A helix-borne phenylalanine, flanked by a histidine, a tyrosine and a tryptophan from a nearby strand, marked this site on a bacterial 2OG-Fe(II) oxygenase. The binder was an antibody Fv. Nothing was measured in the lab: all structures were predicted, and each effect was called from the computed interface.

Target: MVNVRQQWIMWSGQVSEDLIDAIIKEAGPTKNAETFNSQEEVRSSQVAWLTRVPWVLDMLYHYVDFANQAAFKANIYKKADIQYTEYHAEQKGHYGLHHDIDWNRNDGFDRKLSVTIQLSDPSDYEGGLFEFTEVESPEKDACKAKGTVLVFPSYLTHKVNPVTKGTRKSLVAWFEGPKWV

Starting design: VH: QVQLLESGGKLVKPGGSLRLSCAASGFTFDDYYFIWIRQAPGKGLEWISYITRSESSLIYADSLMGRFTISRDNAKNSLYLQMNSLRTEDTAVYYCARATLVIRGGIALPLLLDHWGQGTLVTVSS VL: DIVMTQSPLSLPVTPGEPASISCRSSQSLVNFAGYNVLEWYLQKPGQSPQLLIYLASQRASGVPDRFSGSGSGTDFTLKISRVEAEDAGVYYCMQGYFDFGTFGGGTKVEIK

Numbering is sequential along each chain. Binder residues are labeled VH or VL, and unlabeled residues belong to the target. At the start, that phenylalanine, Phe66, lay against VH Tyr33, VH Tyr50, VH Leu111 and VL Phe98, while CDR-H3 ran alongside the strand from Ile9 to Trp11. Each round was compared with the baseline, the best design up to then.

Round 1 checked VH Leu101 to Lys in silico, and it looked like a major downgrade. This CDR-H3 leucine had only grazed Phe66 and Ala70. The variant had no reliable pose to inspect, but a charge was probably unwelcome beside these nonpolar residues.

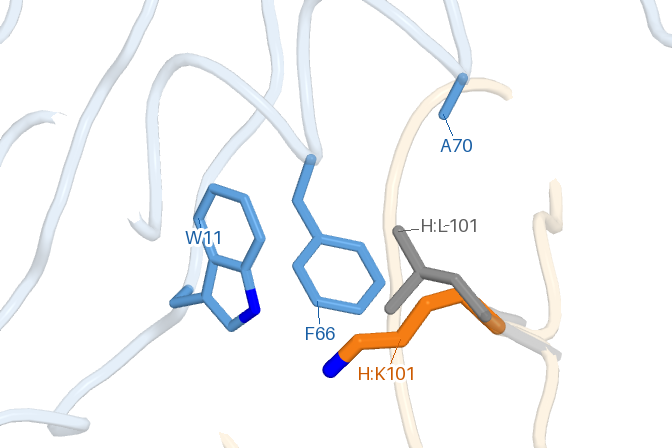
VH Leu101 to Lys laid onto the earlier pose near Trp11, Phe66 and Ala70, with the old side chain gray, the new one orange and target residues blue. Throughout, dashed lines are the polar contacts of just the one model drawn; the text follows the consensus of the predictions, so the two can differ.

With VH Ala108 to Tyr in round 2, the binder was predicted to bind far less avidly. The CDR-H3 alanine had rested on Trp11, its backbone hydrogen-bonded to that of Met10. No dependable pose emerged with tyrosine, whose ring may not have fit where the backbones ran so close.

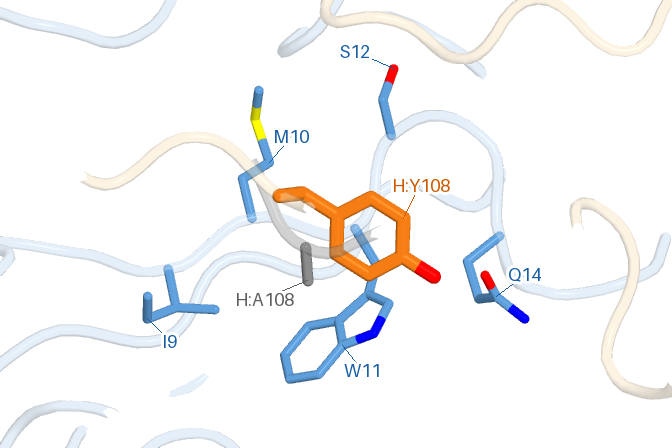
VH Ala108 to Tyr laid onto the earlier pose beside Met10 and Trp11.

When VL Phe98 to Asp was modeled in round 3, the complex was severely destabilized. The CDR-L3 ring had nestled among Trp11, His62, Tyr63 and Phe66. Placement of the variant was uncertain, but aspartate presumably gave up that packing and brought a charge into an aromatic cluster.

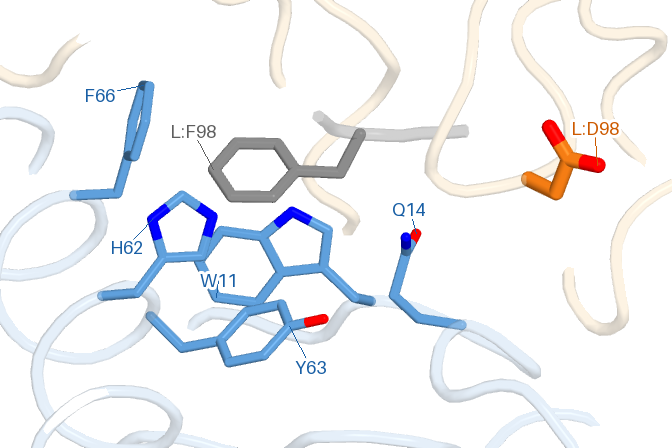
VL Phe98 to Asp laid onto the earlier pose among Trp11, His62, Tyr63 and Phe66.

Round 4 checked VL Phe32 to Gly, a predicted upgrade that became the baseline. The CDR-L1 ring had leaned on Ser12, Gly13, Ala142 and Ala145. In its absence, the backbone of VL Gly32 and VL Ala33 hydrogen-bonded to Ser12, suggesting that the bulk had held the loop away. Elsewhere, VH Ser54 gained a hydrogen bond to Asp65, and VH Arg53 lost its salt bridge there.

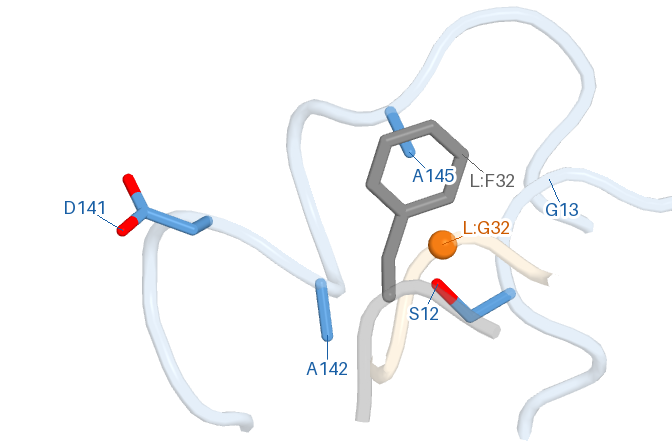
VL Phe32 to Gly near Ser12, Gly13, Ala142 and Ala145.

With VH Arg53 to Ser and VH Gly106 to Asp in round 5, expected binding fell sharply. The CDR-H2 arginine had lain against Gln69 and hydrogen-bonded to its backbone, while the CDR-H3 glycine had made backbone hydrogen bonds to Gln6 and Met10. The variant could not be placed with confidence, and either substitution might have been responsible.

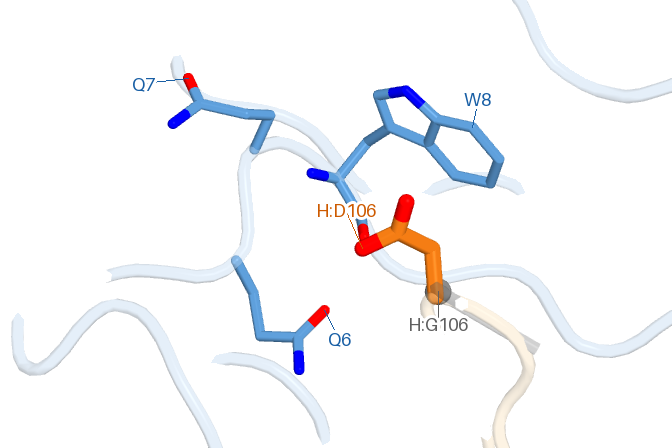
VH Gly106 to Asp near Gln6, Gln7 and Trp8.

When VH Gly105 to Pro was modeled in round 6, the complex was strongly destabilized. Glycine had brushed Gln6 and Trp8, and proline brushed only Gln6. VH Ile107 left Met10, and VH Tyr50 and VH Thr52 left Phe66, although VH Leu101 reached Phe66 and VH Arg53 regained its salt bridge. Proline's rigid backbone may have reshaped CDR-H3 and shifted the whole fit.

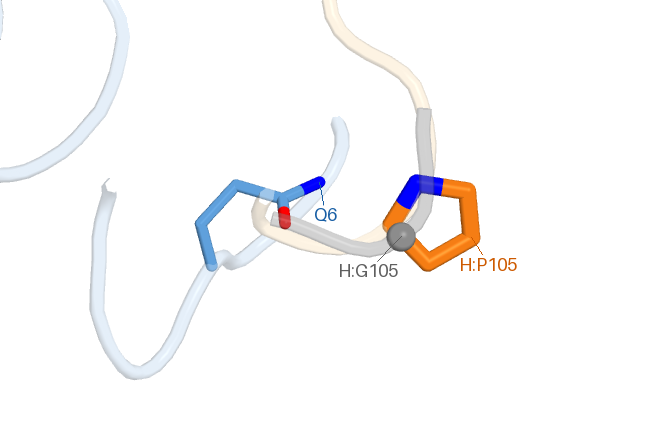
VH Gly105 to Pro beside Gln6.

Round 7 checked VL Asp99 to Phe, which looked like an upgrade in silico and was carried forward. The CDR-L3 aspartate had hardly reached Gln14, His62 and Tyr63. Phenylalanine settled against Trp11, His62, Tyr63 and Phe66, taking over the His62 and Tyr63 contacts of VL Phe98. A second ring likely suited the cluster better than a carboxylate. VH Arg53 also gained a backbone hydrogen bond to Gln69.

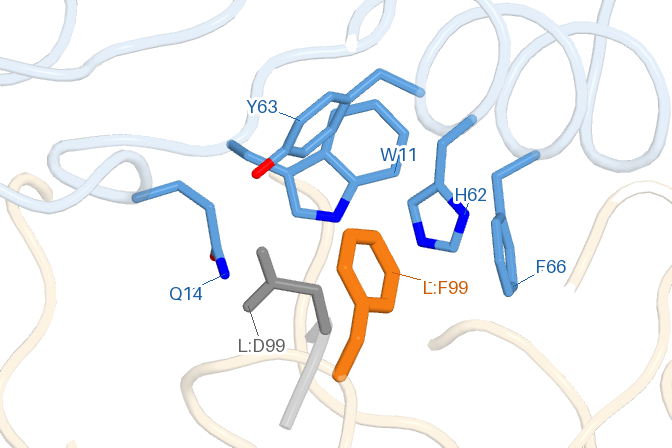
VL Asp99 to Phe among Trp11, His62, Tyr63 and Phe66.

With VH Leu101 to Val in round 8, the binder was predicted to bind much less avidly. Leucine had lightly touched Trp11 and Ala70, whereas valine pressed on Phe66. These contacts did not explain the drop. Since lysine had also fared badly, leucine's shape may have mattered along with its nonpolar character.

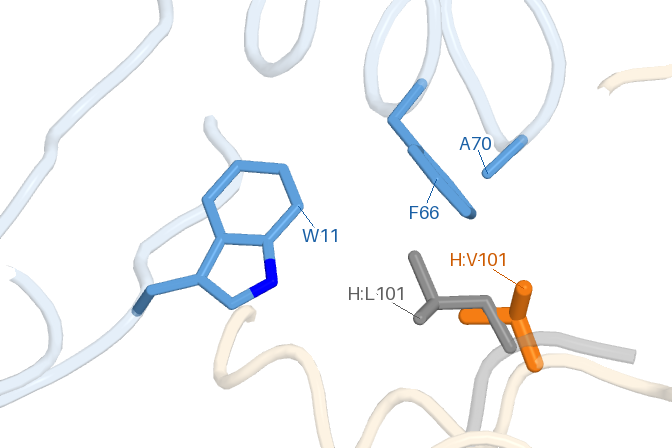
VH Leu101 to Val near Trp11, Phe66 and Ala70.

When VH Ile107 to Glu was modeled in round 9, the complex was essentially unaffected, and the baseline stood. Isoleucine had lain on Met10. Glutamate instead met Trp11 and hydrogen-bonded to Ser12, while VH Leu101 reached Phe66. VL Gly32 and VL Ala33 each lost a hydrogen bond to Ser12, so the gains and losses may have canceled.

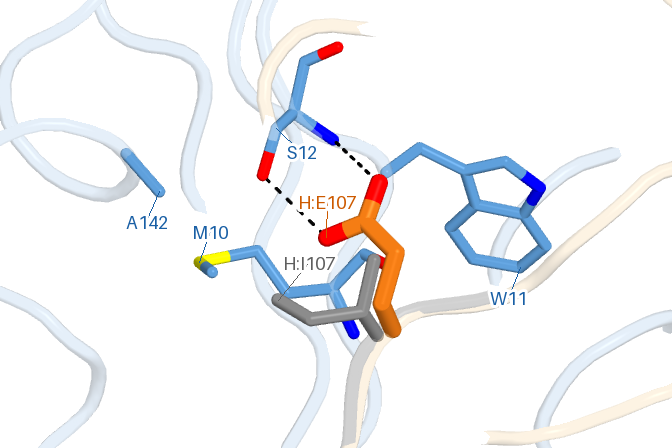
VH Ile107 to Glu near Met10, Trp11 and Ser12.

Round 10 checked VH Tyr33 to Phe together with VH Ser54 to Asp, and the pair looked like a downgrade in silico. The CDR-H1 ring stayed on Phe66 and Gln69 but lost its hydrogen bond to the Phe66 backbone. In CDR-H2, serine's hydrogen bond to Asp65 gave way to a probably repulsive pairing of carboxylates. VH Thr52 also lost its bond to Asp65, and new bonds to Gln69, including one from VH Asp54, apparently did not compensate.

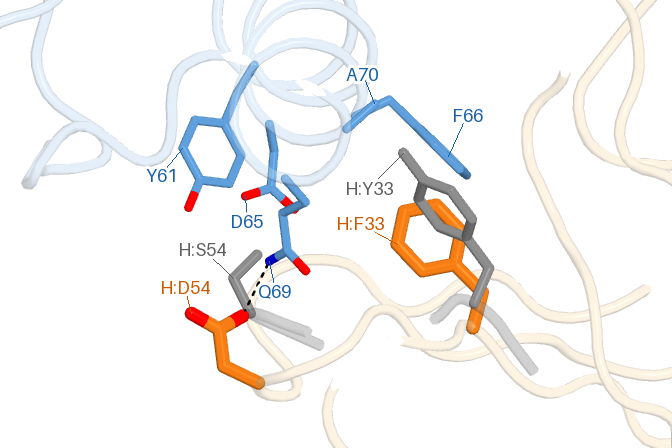
VH Tyr33 to Phe and VH Ser54 to Asp near Asp65, Phe66 and Gln69.

With VH Ser54 to Asp alone in round 11, the binder was expected to bind about as before, so the baseline stayed. Serine's bond to Asp65 was lost again, but the aspartate now rested on Tyr61. Asp65 lost VH Thr52 as a partner and gained VH Tyr33 and VH Arg53. This rearrangement may have absorbed the charge, using a tyrosine hydroxyl that had been missing in round 10.

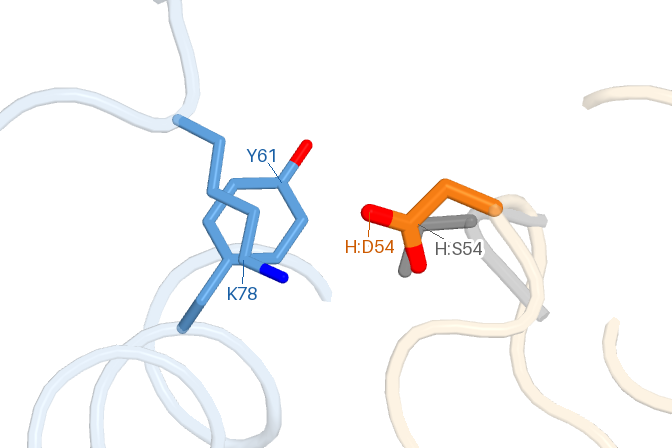
VH Ser54 to Asp near Tyr61 and Lys78, with the old binder laid onto the new pose.

When VH Tyr33 to Phe and VH Leu101 to Val were modeled together in round 12, the complex was destabilized. The ring lost its hydrogen bond but kept Phe66 and Gln69, and both new side chains met Ala70. VH Ile103 left Ile9, and VL Gly32 lost its bond to the Ser12 backbone. Valine was the likelier cause, given round 8, though the contacts did not show why this drop was milder.

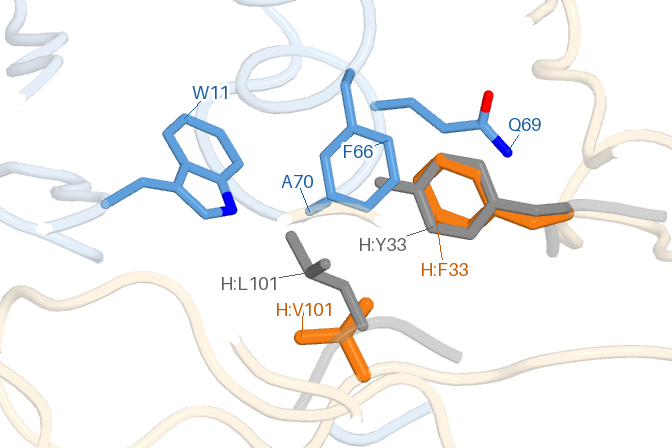
VH Tyr33 to Phe and VH Leu101 to Val near Trp11, Phe66, Gln69 and Ala70.

Round 13 checked VH Tyr33 to Phe alone, a predicted wash that was not kept. Packing on Phe66 and Gln69 survived, and only the hydrogen bond to the Phe66 backbone went. The hydroxyl therefore seemed dispensable by itself, and the loss in round 10 appeared to need both substitutions.

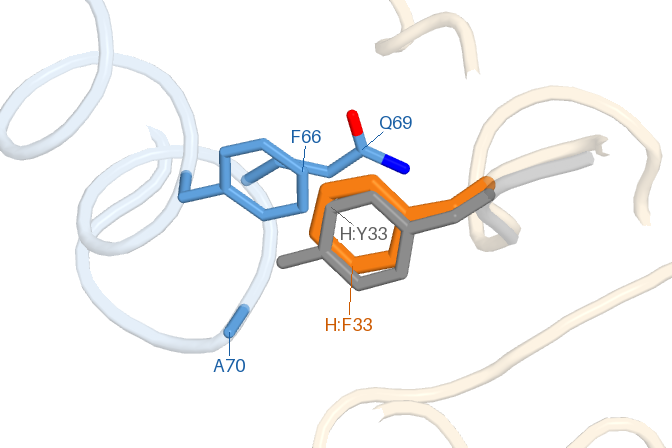
VH Tyr33 to Phe beside Phe66, Gln69 and Ala70.

With VH Ser56 to Gly and VH Val102 to Leu in round 14, the binder was predicted to bind more avidly, and both entered the baseline. The CDR-H2 serine had touched Tyr61 and hydrogen-bonded to Asp65, whereas glycine only skimmed them. Neither residue at VH 102, in CDR-H3, had a lasting target contact. The contacts left the gain unexplained. Loop shape may have changed, but neither substitution was tested alone.

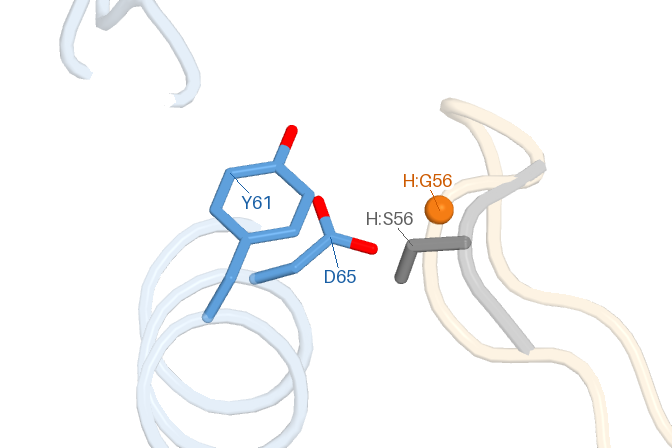
VH Ser56 to Gly near Tyr61 and Asp65.

When VL Tyr97 to Phe was modeled in round 15, the complex was about as stable as before, and the baseline was retained. The CDR-L3 tyrosine had only grazed Gln14. With phenylalanine the backbone hydrogen-bonded to Gln14, but VH Asp31 lost a salt bridge with Lys73, plausibly an even trade.

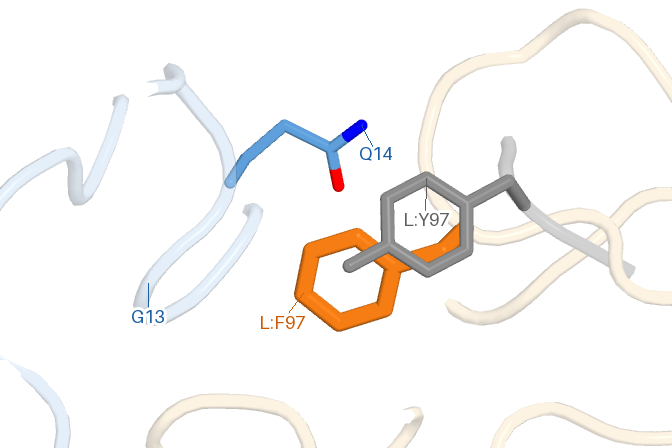
VL Tyr97 to Phe near Gly13 and Gln14.

The best design overall came from round 14 and carried VL Phe32 to Gly, VL Asp99 to Phe, VH Ser56 to Gly and VH Val102 to Leu. Its interface was confidently predicted, and it ranked far above the start.

Final design: VH: QVQLLESGGKLVKPGGSLRLSCAASGFTFDDYYFIWIRQAPGKGLEWISYITRSEGSLIYADSLMGRFTISRDNAKNSLYLQMNSLRTEDTAVYYCARATLLIRGGIALPLLLDHWGQGTLVTVSS VL: DIVMTQSPLSLPVTPGEPASISCRSSQSLVNGAGYNVLEWYLQKPGQSPQLLIYLASQRASGVPDRFSGSGSGTDFTLKISRVEAEDAGVYYCMQGYFFFGTFGGGTKVEIK

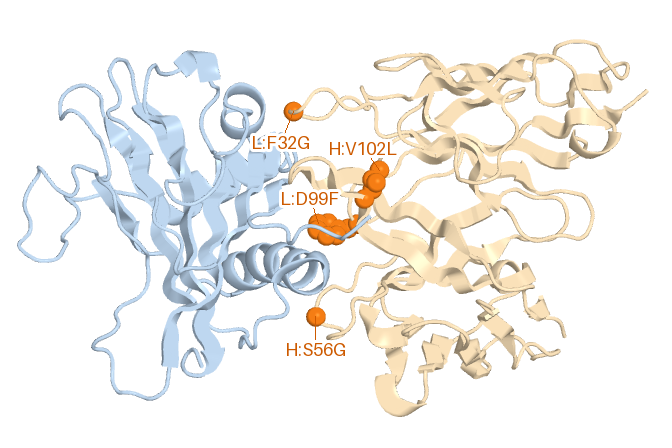
The whole final complex, with the target pale blue, the binder pale orange and side chains that differ from the start as orange spheres.

The predictions favored aromatic side chains against Trp11, His62, Tyr63 and Phe66, above all phenylalanines at VL 98 and VL 99, supported by rings at VH 33 and VH 50. Along Met10 and Ser12 they favored close backbone contact, with alanine at VH 108 and glycine at VH 105, VH 106 and VL 32, although VH 106 was never changed alone. VH 101 did best as leucine. Asp65 was met by the small hydroxyl side chains of VH Thr52, VH Ser54 and VH Ser57, and Gln69 by VH Arg53, while VH 107 tolerated either isoleucine or glutamate. The things to avoid were charge in or beside the aromatic cluster, bulk at VH 108 or VL 32, proline at VH 105, valine at VH 101, and an aspartate at VH 54 once VH 33 had lost its hydroxyl.